The target was acylphosphatase from Archaeoglobus fulgidus.

Target sequence: MIALEIYVSGNVQGVGFRYFTRRVARELGIKGYVKNLPDGRVYIYAVGEELTLDKFLSAVKSGPPLATVRGVEVKKAEIENYESFEVAY

Starting minibinder sequence: SEFEKGLSPEGRKFYREMSKILREIVKTVKPDADLSEEDLEEIFAPRAEPSDEGFSDMVNAAGIVLEARGFSDEEIDEIQRMLVEEWRRRNQ

Predicted structure:
Amino acid sequence: MIALEIYVSGNVQGVGFRYFTRRVARELGIKGYVKNLPDGRVYIYAVGEELTLDKFLSAVKSGPPLATVRGVEVKKAEIENYESFEVAY
Amino acid sequence: SEFEKGLSPEGRKFYREMSKILREIVKTVKPDADLSEEDLEEIFAPRAEPSDEGFSDMVNAAGIVLEARGFSDEEIDEIQRMLVEEWRRRNQ
């Protein structure tokens, strides 16, 4: 189990990205949350097994149909407990 | 209603106009479906304001609420697409 902070750049707000992220995370058993940042990026905190997080990152890099993902920045983070994966506002 | 009473005049207008649009889009994509007043309030609860941020929150919450109501991924994708197209049309 590891934790990641993920920053997504591009045309990623106002296109259902947070809902998409929550759906994928829940399908994979990833815990954490997703929120929009004031600078136009999307922030994701994700906890899961390394191989599962690889699948999750691949999905995030593709994004939902309306999004254009231009960049994904990943940092290791400390594990925090979440019961599921939620959207934050 | 209690929800609308908590909104600014601009928020009430946004809520009423976008609720009407959302209901029309939902009927187009899934003719057998109706959204309740409670569904609409949940969709607009994060931020009911006429801004890119308010719209962004509404589109996201619509996905979550529609999923809970048994809409398919394809139906939700189409509804969100139609919402975004309408918003862009009105704000050009």

All structures and outcomes described here were predicted computationally, and none was measured.

The first mutant carried the binder substitutions Asp57Ala, Asp77Lys and Arg81Lys, and computed binding went down sharply. Asp57 had formed a salt bridge with target Arg18 and rested against target Tyr89. Alanine cannot supply that charge, and Lys77 probably brought a positive charge near target Arg23. Either could have hurt, but the mutant could not be placed reliably on the target.

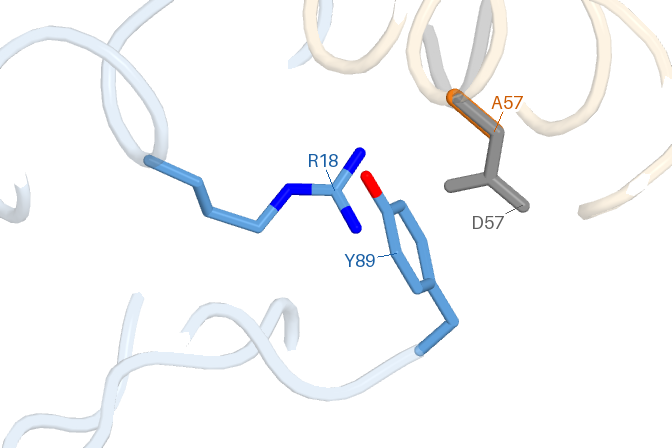
Asp57Ala overlaid on the earlier pose beside target Arg18 and Tyr89, with the old side chain gray, the new one orange and target residues blue. Each close-up shows one of several predicted models, with close polar atoms joined by dashes; the description keeps to bonds found in a majority of the models.

With Asp73Gln, Ile76Trp and Arg81Trp, the starting design was expected to become a much weaker binder. The original residues had contacted target Arg23, Tyr19 and Leu66, respectively. No dependable complex emerged, possibly because two bulky tryptophans did not fit along this face of binder helix 5.

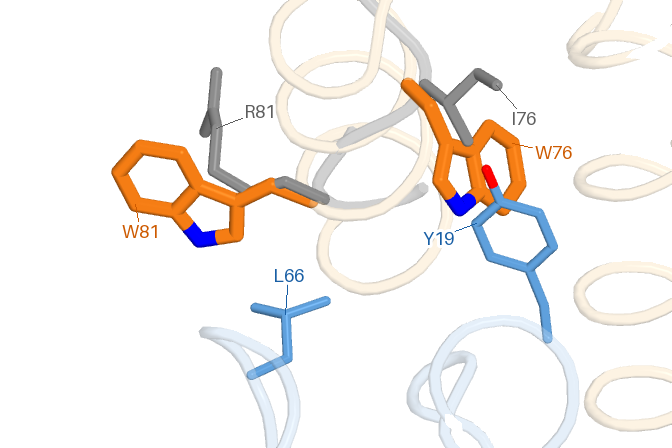
Arg81Trp and Ile76Trp overlaid on the earlier pose, with target Tyr19 and Leu66.

Ile64Phe, Glu67Leu and Asp77His together were predicted to diminish binding greatly. In binder helix 4, Ile64 had lain against target Arg22 and Val87, while Glu67 touched target Tyr19 and formed a salt bridge with Arg22. Leucine cannot make that bridge, a plausible cost, although the new arrangement was too uncertain to interpret.

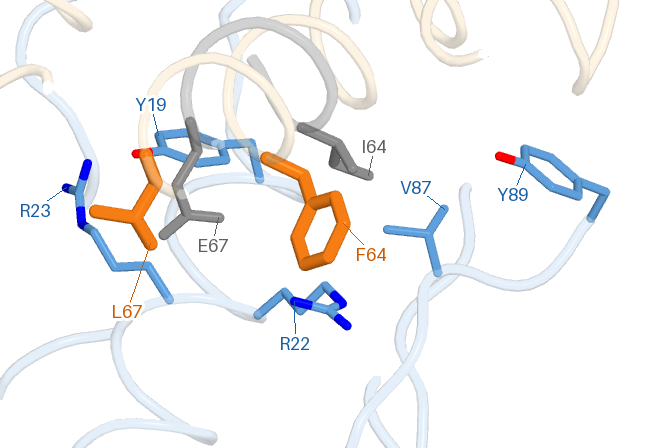
Ile64Phe and Glu67Leu with target Tyr19, Arg22 and Val87.

Asp73Pro, tested alone, was predicted to boost binding greatly. Asp73 in helix 5 had formed a salt bridge with target Arg23 but also lay near the negatively charged target Glu27. Proline still packed against Arg23, and binder Val59 gained contact with target Gly14. Relief of the repulsion, perhaps aided by a stiffer backbone, apparently outweighed the lost bridge. This mutant became the working design.

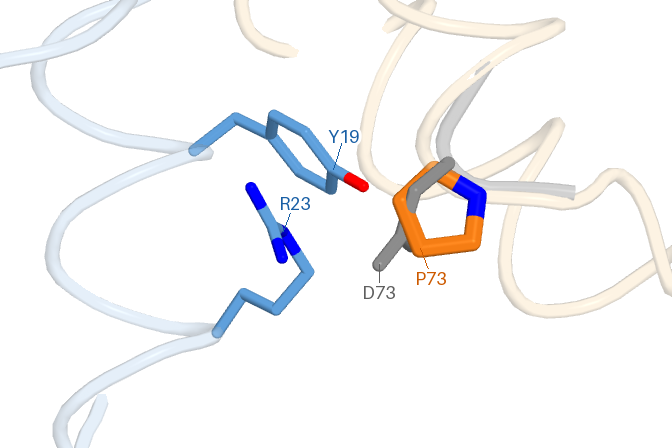
Asp73Pro with target Tyr19 and Arg23.

When Asn60Trp, Ile64Tyr and Gln80Asn were added, the modelled interface deteriorated severely. Asn60 in helix 4 had hydrogen-bonded to the backbone of target Tyr19 and to target Tyr89. Large rings at positions 60 and 64 may have crowded this region, but no credible binding mode was available to check this.

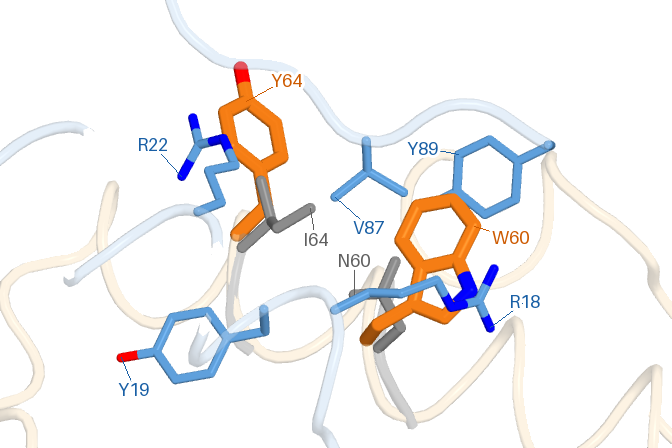
Asn60Trp and Ile64Tyr overlaid on the earlier pose, with target Arg18, Tyr19, Arg22, Val87 and Tyr89.

The single substitution Glu67Lys was expected to hurt binding badly. It replaced the acidic partner of target Arg22 with a positive side chain, and the binder no longer adopted a well-defined position. Turning attraction into repulsion was the likely cause.

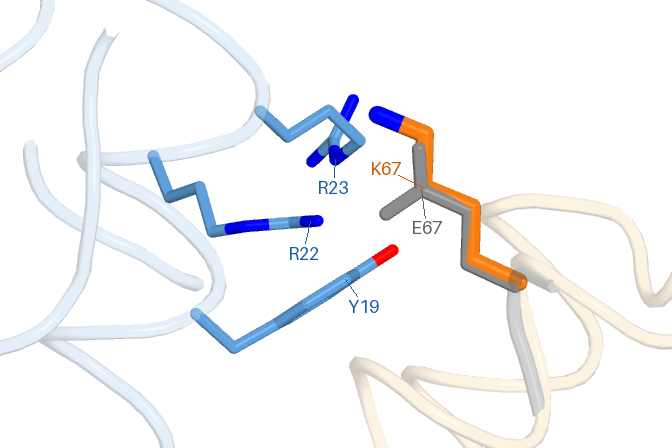
Glu67Lys overlaid on the earlier pose, with target Tyr19, Arg22 and Arg23.

Asp77Tyr left computed binding about the same. The tyrosine kept the contact with target Pro65 and reached target Tyr19, which also gained a hydrogen bond from binder Glu67. Meanwhile, binder Val59 lost its packing against target Gly14. The added contacts brought no net benefit, and the substitution was not kept.

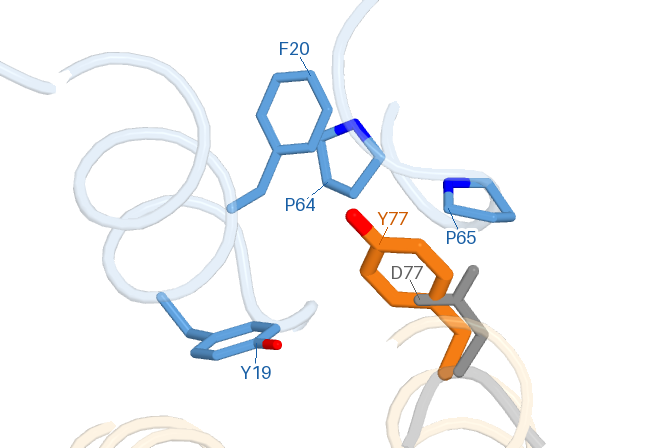
Asp77Tyr with target Tyr19, Phe20, Pro64 and Pro65.

The mutant combining Glu67Tyr, Arg81Val and Val84Thr was expected to be a far weaker binder. Its placement was uncertain, but it lacked the charge that had paired with target Arg22, and both residues that had packed against target Leu66 were altered. These effects could not be separated.

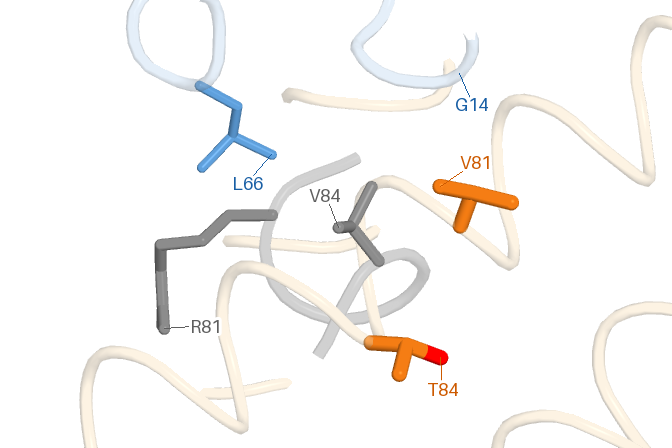
Val84Thr and Arg81Val with target Gly14 and Leu66.

With Ala68Ser, Asp77Glu and Gln80His, the modelled interface improved. Glu77, one carbon longer than aspartate, retained contact with target Pro65 and formed a salt bridge with target Arg23. His80 packed against target Tyr19, which glutamine had only grazed, while position 68 made no consistent contact before or after. Either new interaction could have contributed, and all three substitutions entered the working design.

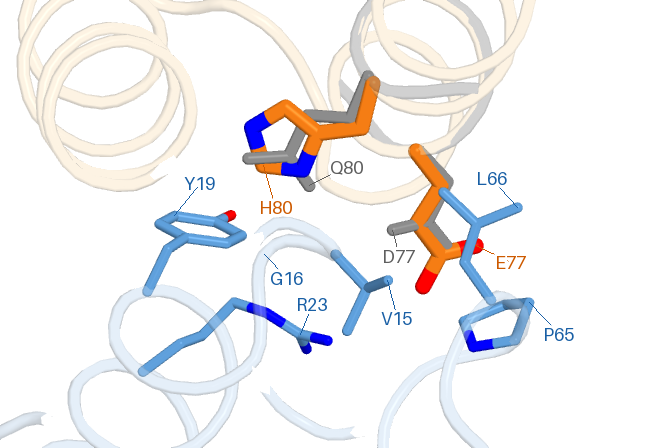
Gln80His and Asp77Glu with target Tyr19, Arg23, Pro65 and Leu66.

Asp57Met, Val59Thr and Ile76Met sent computed binding down steeply. No reliable complex was obtained. Methionine could not replace the salt bridge from Asp57 to target Arg18, though changes beside target Gly16 (position 59) and Tyr19 (position 76) may also have mattered.

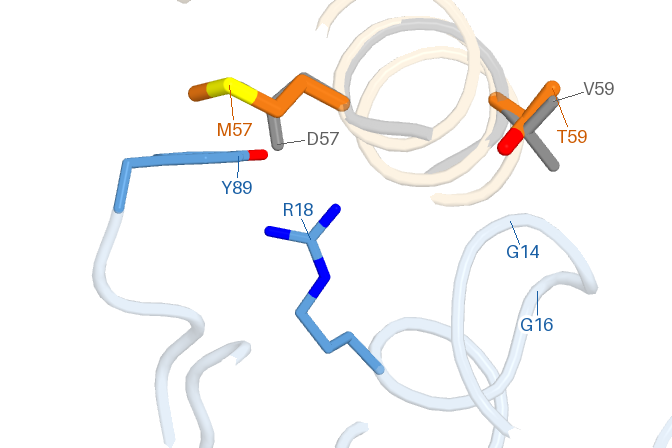
Asp57Met and Val59Thr overlaid on the earlier pose, with target Gly14, Gly16, Arg18 and Tyr89.

The combination of Asp57Leu, Glu67Arg and Val84Leu was predicted to diminish binding drastically. It removed the acidic partners of both target Arg18 and Arg22, which probably explained the lack of a settled binding mode. The effect of Leu84, at a position that had faced target Leu66, could not be judged.

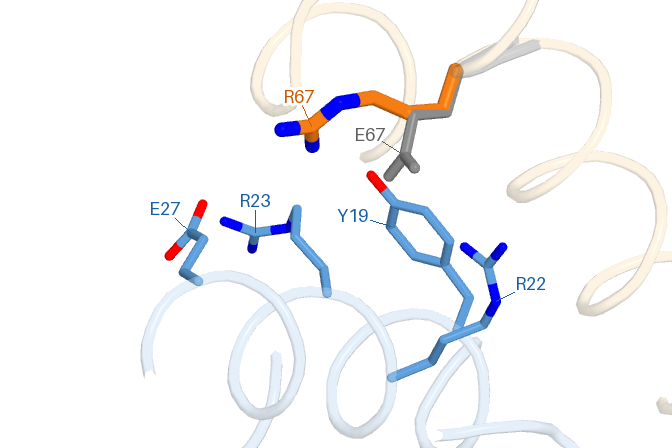
Glu67Arg overlaid on the earlier pose, with target Tyr19, Arg22, Arg23 and Glu27.

Phe55Tyr, Ala61Trp and Arg88Phe were expected to hurt considerably. The original residues had only brushed the target and the mutant's position was unresolved, so contacts explained little. One possibility was that tryptophan lacked room where Ala61 had approached target Tyr89.

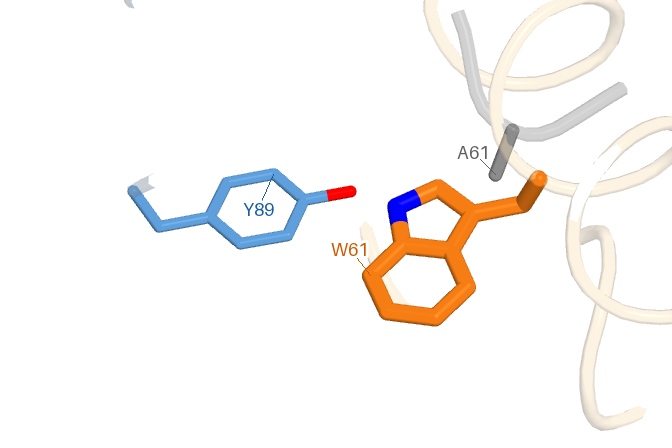
Ala61Trp with target Tyr89.

After Ser56Thr, Val59Leu and Arg81Val were introduced, computed binding went down markedly. Ser56 in helix 4 had hydrogen-bonded to target Arg18, Asn36 and the backbone of Gly14. Threonine retains a hydroxyl, but its extra methyl group may have disturbed this network. Without a trustworthy complex, the other two substitutions remained possible causes.

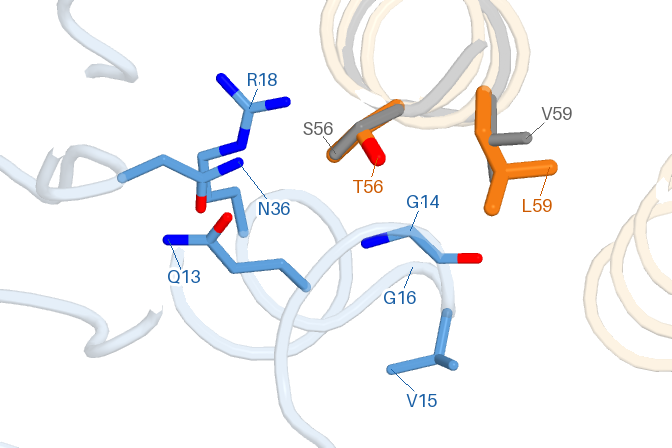
Ser56Thr and Val59Leu overlaid on the earlier pose, with target Gly14, Gly16, Arg18 and Asn36.

A mutant bearing Pro46Gly, Ile64Met and Glu77Gln was expected to be a much weaker binder. Gly46 lost the contact that proline had made from a binder loop to target Tyr89, and Gln77 lost the salt bridge to target Arg23 while staying against target Pro65. Met64 kept the same partners as isoleucine, although its greater flexibility might also have carried a cost.

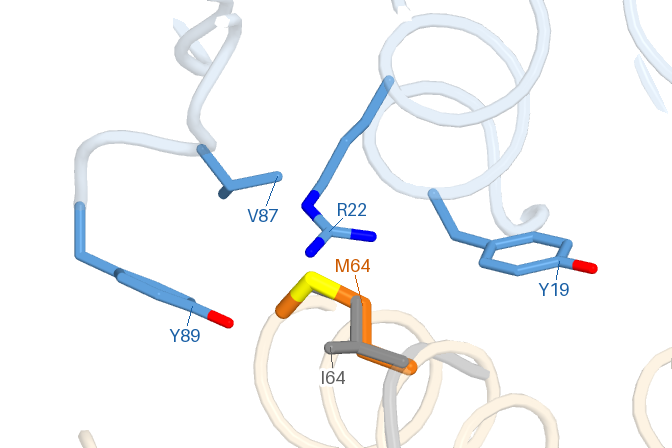
Ile64Met with target Tyr19, Arg22, Val87 and Tyr89.

Asn60Met was predicted to leave binding essentially unchanged. Methionine gave up the hydrogen bonds to target Tyr19 and Tyr89 but packed against target Arg18, Val87 and Tyr89. Elsewhere in the binder, Glu67 gained a hydrogen bond to Tyr19 and Asp57 lost contact with Tyr89. Gains and losses seemed to cancel, and the working design kept Asn60.

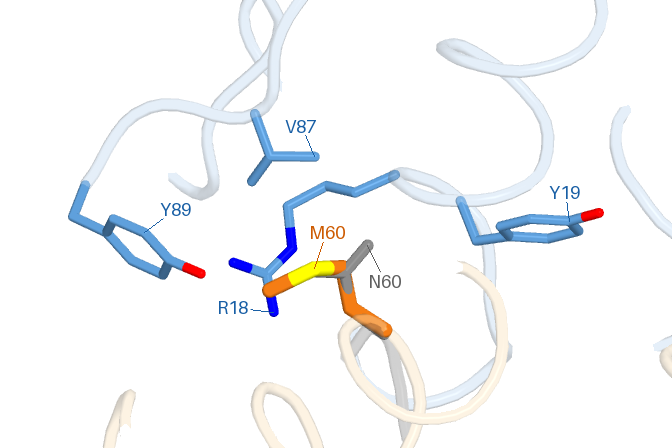
Asn60Met with target Arg18, Tyr19, Val87 and Tyr89.

On adding Ser56Arg, Ile64Met and Pro73Val, the modelled interface deteriorated greatly. Arg56 lay against target Gln13 and Gly14 and kept its backbone hydrogen bond to target Arg18, but the serine's side-chain hydrogen bonds were gone. Because Met64 and Val73 preserved the earlier contacts, position 56 was the likeliest cause.

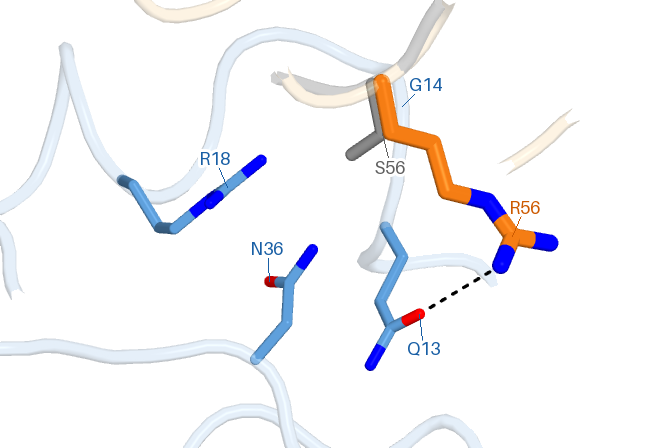
Ser56Arg with target Gln13, Gly14, Arg18 and Asn36.

Lys13Ala, Asn60Asp and Val84Leu together were expected to help binding. Asp60 gave up contacts with target Val87 and Tyr89, but hydrogen-bonded to the backbone of target Phe17, Arg18 and Tyr19, formed a salt bridge with Arg18 and touched target Gly16. A carboxylate suits the exposed backbone NH groups at the start of a helix, which suggested Asp60 as the source of the gain, though it was not tested alone. Leu84 still met target Leu66, and position 13 had no lasting target contact. All three were carried forward.

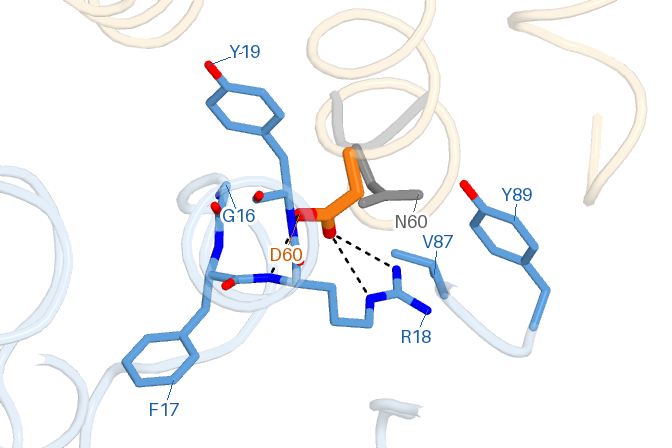
Asn60Asp with target Gly16, Phe17, Arg18 and Tyr19.

With Val59Met, Ile64Leu and Arg81Lys, computed binding stayed about level. Met59 packed against target Gly14 and Val15, Leu64 added target Tyr19 to its partners, and Lys81 remained against target Leu66. The backbone of binder Ala61 also gained a hydrogen bond to target Tyr89. The contacts did not explain the lack of benefit, and these substitutions were dropped.

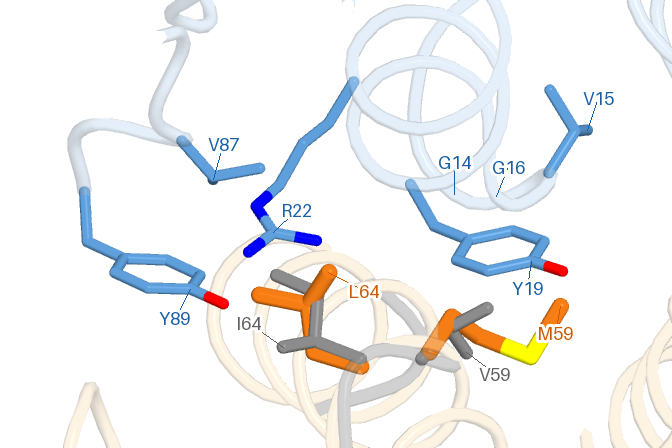
Ile64Leu and Val59Met with target Gly14, Val15, Tyr19, Arg22 and Val87.

The best design overall carried Lys13Ala, Asn60Asp, Ala68Ser, Asp73Pro, Asp77Glu, Gln80His and Val84Leu, and was expected to be a far stronger binder than the starting design.

Final sequence: SEFEKGLSPEGRAFYREMSKILREIVKTVKPDADLSEEDLEEIFAPRAEPSDEGFSDMVDAAGIVLESRGFSPEEIEEIHRMLLEEWRRRNQ

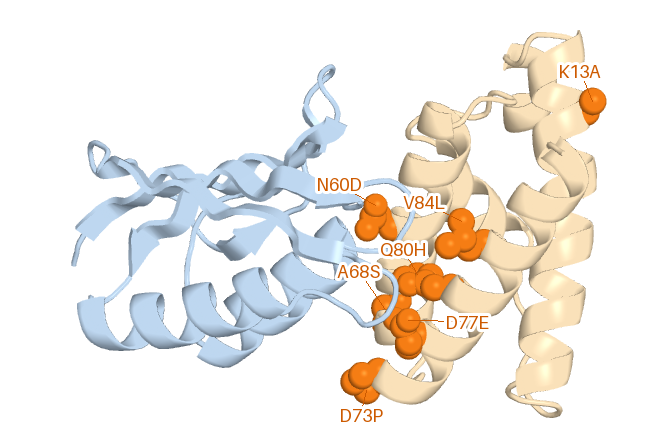
The final complex, with the target pale blue, the binder pale orange and side chains that differ from the start as orange spheres.

Overall, the predictions favored a binder that met the target's arginines with acidic side chains on helix 4: Asp57 and Asp60 for target Arg18, and Glu67 for target Arg22. They also favored a small hydrogen-bonding serine at position 56. Aspartate at position 60 additionally engaged the backbone of target residues 17 to 19, while methionine there was about as acceptable as asparagine.

Around this polar center, the preferred binder packed Pro46 against target Tyr89, a branched aliphatic residue at 64 against target Arg22 and Val87, Ile76 and His80 against target Tyr19, and Arg81 and Leu84 against target Leu66. Proline in place of aspartate at 73, near target Glu27, gave the only predicted gain traced to a single substitution, so negative charge was not favored everywhere. Glu77 lay against target Pro65 and could reach target Arg23, although that salt bridge was absent from the final model.

The predictions argued most directly against a positive charge at position 67. Evidence from combined substitutions also weighed against removing the acids at 57 and 67, replacing Ser56, or placing large aromatic residues at 60, 61, 64 or 76. Extra packing did not necessarily raise computed binding.